Scientist: The target is an HNH endonuclease from Phyllobacteriaceae: MPETYAPKRRDYPLSNLNDGRRLVRIQCRYCKRLHNYFPDDLIQIFGDVDVDSLAHRMKCENGKDHGTLNVEAFSPTGREAVGLRIRRLIAIKINRVPIWRE

The starting minibinder is: SIYMKINIEIIWEDSVSFSEVRAALNLAMRVKKEEKAIEVTATIPAKKISKKTLKKAAKLFKKNGASYKLKKNKITFTLKADDDHQ

Computed backbone of the complex, before any changes:
């Protein structure tokens, strides 16, 4: 028996943005603080989650009552691309230390 | 049985915001669960971390049962295997 066709909420994963060289803009609606990210950097942190879910996974630095963040996928073009600042994830380094027990 | 301790270093360019501190905690929790680690220690170096972000980070880590050390140029926190069973 197939599952009922319930509306899927996860139809825009971060990995889809790479095909169009799009970025993720995350902005507080109240204080207007804004950060741009590469999708691959966010995937390293959150996994290949739906783009819209980032609004609940991240919070504004300036206020706990600022509500959910505005999350937008965009392609930087023209004047918008000039001087665009992107928050870069430089590295995630993982060291695994196994401990053996008899 | 094999028990795993994991150390993570998460390096962002320049400074780090509170949103990125929350992201690091989520990563550490995801890694701990997926790897079935008894301990995950995460370090977030940065050129400068605001006092506001450090204060919010302390509250976040306390709420989630993480131990931590906070400096203007580095946040360290640890998630351990629970003897708490909470």
């Amino acid at each position: 028996m197939p599952e009922t066709y319930a509306p899927k909420r996860r139809d825009y994963p971060l990995s889809n943005l790479n095909d169009g060289r799009r970025l993720v803009r995350i902005q507080c609606r109240y204080c207007k603080r804004l950060h741009n990210y590469f999708p691959d950097d966010l995937i390293q942190i959150f996994g290949d989650v739906d783009v819209d879910s980032l609004a609940h996974r991240m919070k504004c630095e300036n206020g706990k009552d600022h509500g959910t963040l505005n999350v937008e996928a965009f392609s930087p073009t023209g004047r918008e691309a000039v001087g665009l600042r992107i928050r870069r994830l430089i590295a995630i380094k993982i060291n695994r230390v196994p401990i053996w027990r008899e | 049985s094999i028990y795993m301790k994991i150390n993570i270093e998460i390096i962002w360019e320049d400074s780090v915001s509170f949103s990125e501190v929350r992201a690091a905690l989520n990563l550490a929790m995801r890694v701990k669960k997926e790897e079935k680690a008894i301990e995950v220690t995460a370090t977030i170096p940065a050129k400068k971390i605001s006092k506001k972000t450090l204060k919010k980070a302390a509250k976040l880590f306390k709420k989630n049962g993480a131990s931590y050390k906070l400096k203007k140029n580095k946040i360290t926190f640890t998630l351990k295997a629970d003897d708490d069973h909470q």

All structures and binding outcomes here are computed predictions rather than measurements.

The first step is M4->L, in the binder's first strand. What happens?

Colleague: Predicted affinity is about the same, so the starting design remains our reference, the best so far. Methionine lies against target R96, V97 and P98, while leucine reaches only R96. That extra reach appears to matter little.

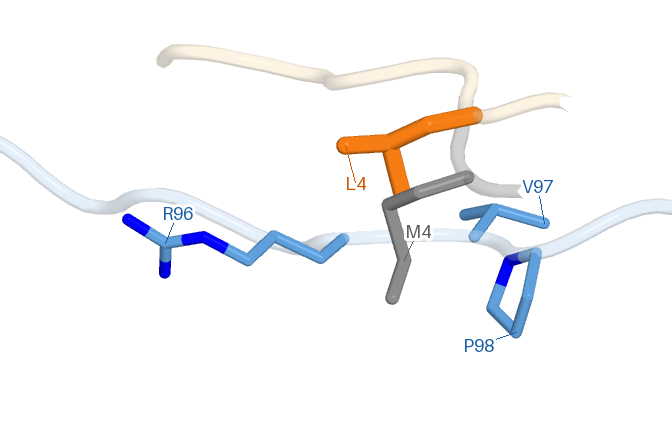
Binder edit M4->L beside target R96, V97 and P98, with the old side chain gray, the new one orange and target residues blue. Each close-up shows one of several predicted models, with close polar atoms joined by dashes; the discussion ignores those that don't recur across predictions.

Scientist: What about N26->D, in the binder's first helix?

Colleague: It comes out ahead in the prediction and becomes the reference. Asparagine only grazes target F46 and R57. Aspartate settles against F46, and binder R22 gains a hydrogen bond to the target's R57 backbone. The new negative charge may help orient R22, one helical turn away.

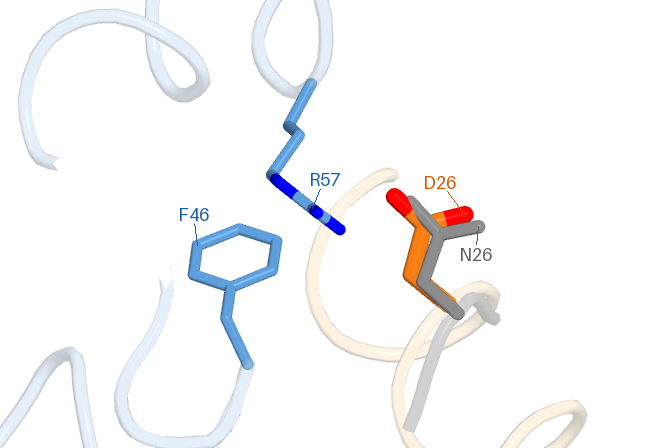
Binder edit N26->D with target F46 and R57.

Scientist: Next, I6->H in the strand and S19->K in the first helix?

Colleague: The modelled interface deteriorates, so neither is kept. Histidine preserves the contact with target R96. Lysine trades serine's hydrogen bond to the target's K59 backbone for one to H35, and lies against I26, H35, M58 and L69. Elsewhere, binder E13 and R22 lose hydrogen bonds to target R87 and R57, and binder E35 loses its salt bridge to target R96. Fitting the longer side chain may disturb these links, though either edit could be responsible.

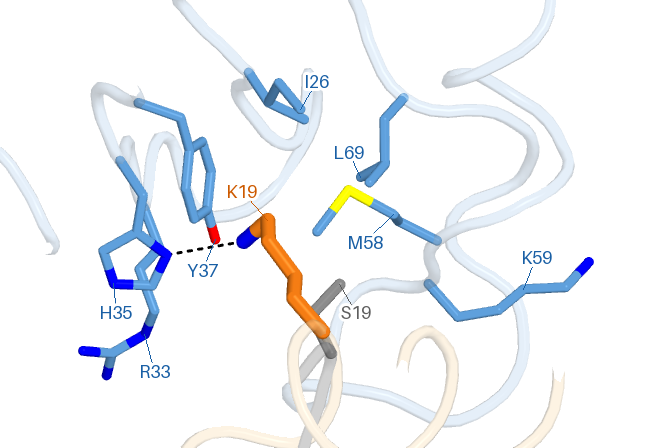
Binder edit S19->K among target I26, H35, M58, K59 and L69.

Scientist: How does S15->P fare, in the loop after the strand?

Colleague: It is less likely to bind, by the model, and is dropped. The backbone hydrogen bond from binder S15 to target R87 disappears, plausibly because proline has no amide hydrogen and constrains the loop. Binder S17 gains bonds to target E61 and R87, but the losses extend to binder W12's contact with target Y37 and hydrogen bonds from binder E13 and S19.

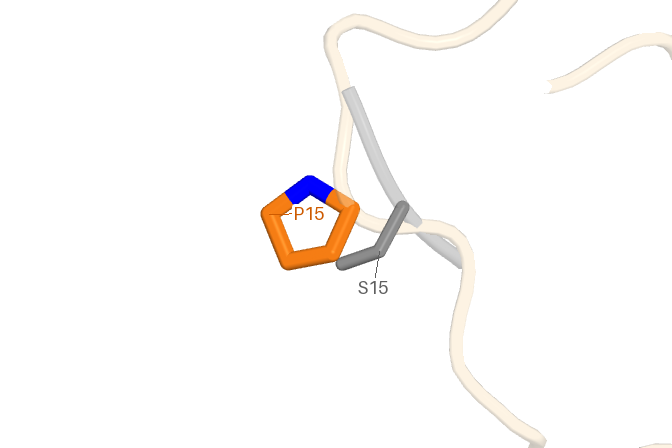
Binder edit S15->P, with no target residue near enough to draw.

Scientist: And Y3->H in the strand, with S17->T in the loop?

Colleague: Predicted affinity increases, and both edits carry forward. Histidine keeps the backbone pairing with target I99 and rests against R101. Threonine, with its extra methyl group, meets target H35, which serine only brushes. Closer packing at either site could explain the gain.

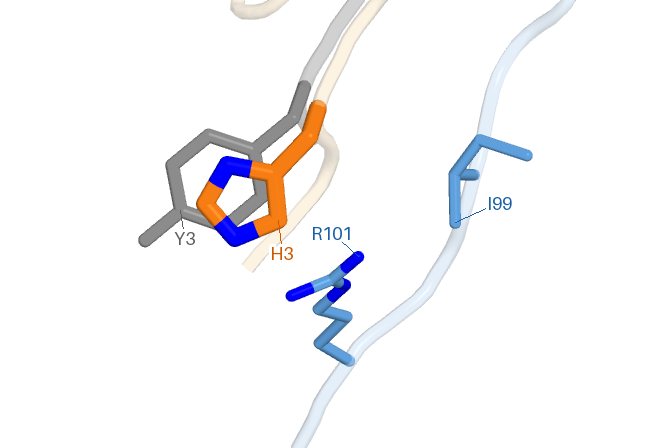
Binder edit Y3->H with target I99 and R101.

Scientist: What comes of E13->L in the loop and E20->Q in the first helix?

Colleague: The pair falls far behind in the prediction, and the reference stands. Binder E20 forms a salt bridge with target R87 and a hydrogen bond with Y37; neutral glutamine merely leans on R87. Leucine retains E13's contacts with target R88 and I90, but the backbone bonds from binder positions 13 and 15 to target R87 vanish. Removing negative charge beside these arginines probably hurts, although the edits' shares cannot be separated.

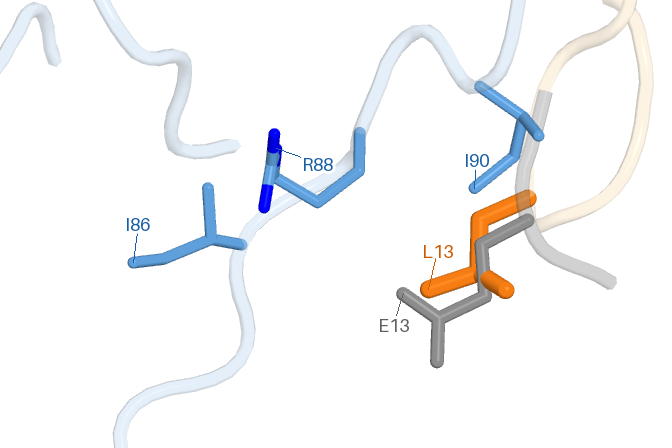
Binder edit E13->L with target I86, R88 and I90.

Scientist: What about the strand neighbours I10->W and I11->V?

Colleague: Binding becomes far less likely, by the model, and both are discarded. The variant cannot be placed reliably, so its contacts are unknown. In the reference, binder I10 sits at the edge of contact with target I45, L89, A91 and I92, while binder I11 pairs its backbone with target I90 and A91. A bulky tryptophan might disrupt that pairing, but this is conjecture.

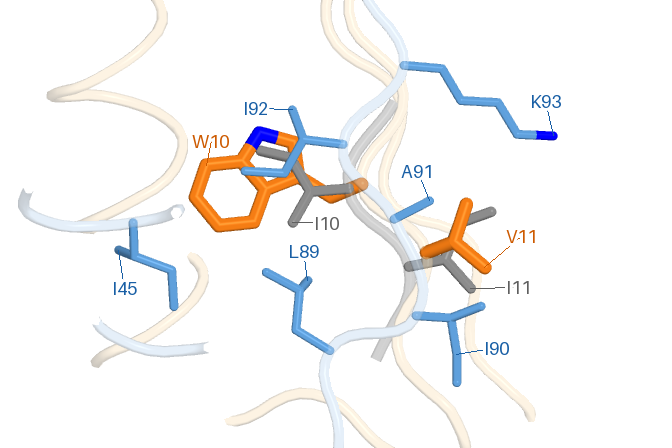
Binder edits I10->W and I11->V near target I45, L89, I90, A91 and I92.

Scientist: The next step combines S15->I and E20->D.

Colleague: Predicted affinity decreases, leaving the reference in place. Isoleucine keeps the backbone bond to target R87. Aspartate keeps the salt bridge to R87 but, being shorter than glutamate, misses the hydrogen bond to target Y37. Binder F18 and S19 also lose packing against target E61 and M58. Position 20 may need reach as well as charge, though the loop edit could contribute.

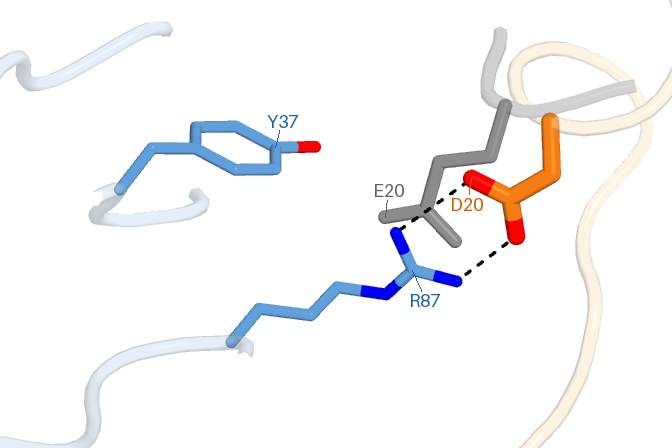
Binder edit E20->D with target Y37 and R87.

Scientist: And I10->K together with S19->A?

Colleague: That comes out far behind in the prediction and is set aside. No dependable bound arrangement emerges to explain why. Lysine would bring a charge near the target's nonpolar I45, L89 and I92, and alanine lacks the hydroxyl that serine offers the target's K59 backbone. Either might be costly.

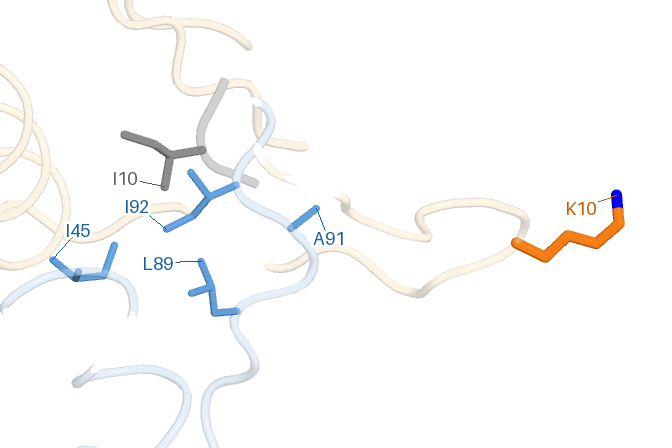
Binder edit I10->K, overlaid on the earlier design's pose, near target I45, L89, A91 and I92.

Scientist: How about E20->R and L27->I, both in the first helix?

Colleague: Predicted affinity decreases sharply, so neither stays. Again the binder's placement is uncertain. Arginine would put a positive charge where glutamate pairs with target R87, making repulsion a reasonable guess. Isoleucine branches closer to the backbone and might also fit target I92 less well than leucine does.

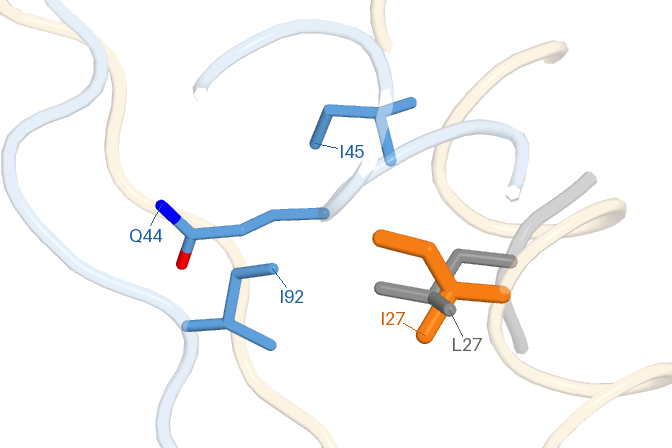
Binder edit L27->I near target Q44, I45 and I92.

Scientist: Back in the loop, what does T17->Y do?

Colleague: It finishes about level in the prediction, so the reference keeps threonine. Tyrosine still touches target H35 and extends to R87, while binder S19 loses its hydrogen bond to the target's K59 backbone. There seems to be room for a ring, with gain and loss perhaps cancelling.

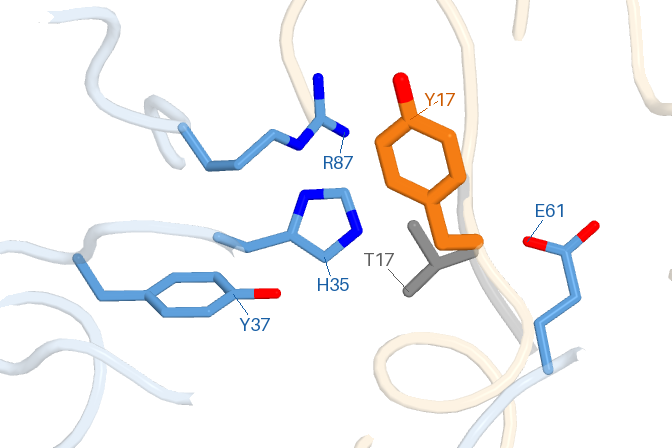
Binder edit T17->Y with target H35, Y37, E61 and R87.

Scientist: And L27->R, with T53->N in the second helix?

Colleague: The modelled interface deteriorates greatly, and both are rejected. Arginine gives up leucine's packing against target I92 for a hydrogen bond to the Q44 backbone. Asparagine loses threonine's faint contact with target E61, and binder R22 lets go of target R57. I suspect the lost hydrophobic contact, but neither edit is tested alone.

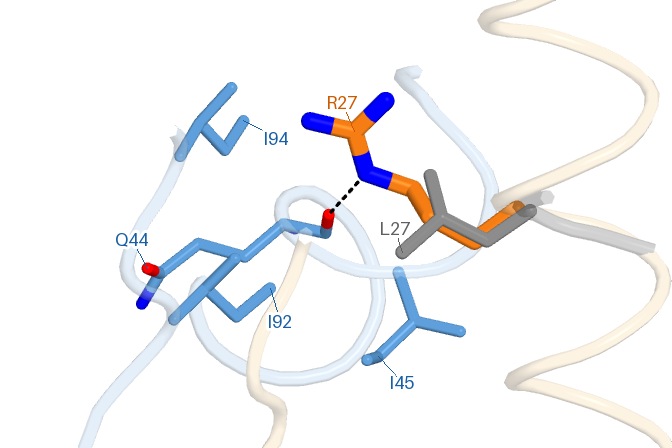
Binder edit L27->R with target Q44, I45, I92 and I94.

Scientist: What follows from D14->E in the loop and K56->N in the second helix?

Colleague: This design is more likely to bind, by the model, and takes over as the reference. Either acid at binder position 14 only skims target R87. Lysine bonds to the backbone of target C60 and E61, and asparagine only to that of E61. These contacts do not explain the gain.

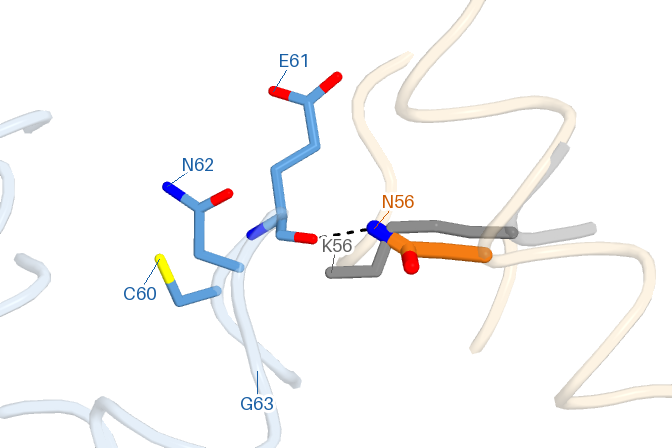
Binder edit K56->N with target C60, E61, N62 and G63.

Scientist: Now T17->I in the loop, with R22->K in the first helix?

Colleague: The modelled interface improves, and both join the reference. Isoleucine lies against target R87 as well as H35. Lysine keeps the contact with target K59 and bonds to the R57 backbone, which binder R22 no longer does in the preceding reference. Binder E20 and R30 gain packing against target R87 and F46. A snugger fit may be the reason, though tyrosine also reaches R87 without benefit. Binder E13 loses its backbone bond to target R87, so that bond appears dispensable.

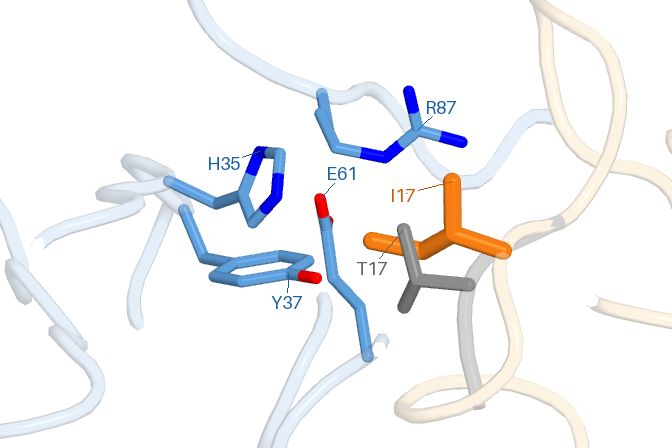
Binder edit T17->I with target H35, Y37, E61 and R87.

Scientist: What if M4->L returns, this time with S15->A?

Colleague: Predicted affinity holds roughly steady, and the reference is unchanged. Leucine again touches only target R96. Alanine preserves the backbone bond to target R87, suggesting that binder position 15 can do without its hydroxyl.

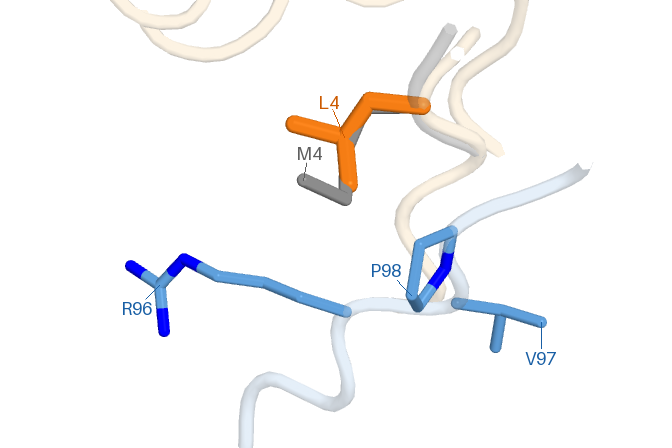
Binder edit M4->L with target R96, V97 and P98.

Scientist: And I10->Y in the strand, with I38->Q in a later loop?

Colleague: The variant comes out behind in the prediction and is not kept. Tyrosine presses against target I92, but binder L27 loses its contacts with target I45 and I92, and binder K22 its bond to target R57. Position 38 hardly meets target R101 either way. The ring may crowd out L27, outweighing gains such as a hydrogen bond from binder T53 to target E61.

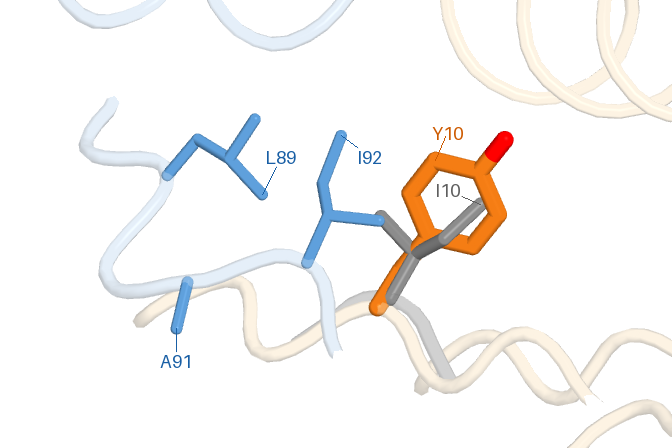
Binder edit I10->Y with target L89, A91 and I92.

Scientist: Which design is best overall?

Colleague: The one carrying Y3->H, D14->E, S17->I (by way of threonine), R22->K, N26->D and K56->N. It comes out far ahead of the start in the prediction, with a confidently modelled interface.

Its sequence is: SIHMKINIEIIWEESVIFSEVKAALDLAMRVKKEEKAIEVTATIPAKKISKKTLKNAAKLFKKNGASYKLKKNKITFTLKADDDHQ

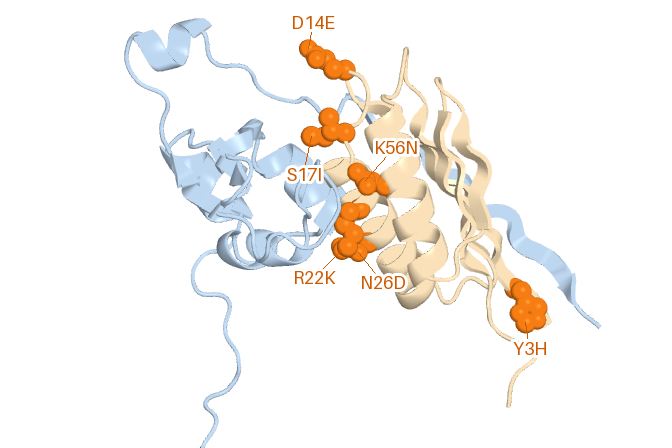
The whole final complex, with the target pale blue, the binder pale orange and side chains that differ from the start as orange spheres.

Scientist: So what does this target want from a binder?

Colleague: The predictions favor a strand that pairs with the target's last strand, using the backbone of binder positions 1, 3, 5, 7, 9 and 11 along target I90 to R101. Between them, nonpolar binder I2, M4, I6 and I8 supply packing, and binder W12 nestles against target Y37, I45 and R87 to L89.

Around target R87, they favor glutamate at binder position 20, which offers both negative charge and the reach to bond with target Y37. The binder's loop contributes a backbone bond from position 15 and isoleucine at 17 against target H35 and R87. In the final model, binder E14 also forms a salt bridge with target R85.

In the binder's helices, they favor leucine at 27 against target I45 and I92, and aspartate at 26, the only gain traced to a lone edit. Binder K22 and N56 end up bonding to the backbone of target R57 and N62, though each arrives alongside another edit.

They disfavor proline at binder position 15. Judging from paired edits, they also argue against shortening, neutralizing or reversing the acid at 20, aromatic or positive side chains at 10, lysine at 19 and arginine at 27.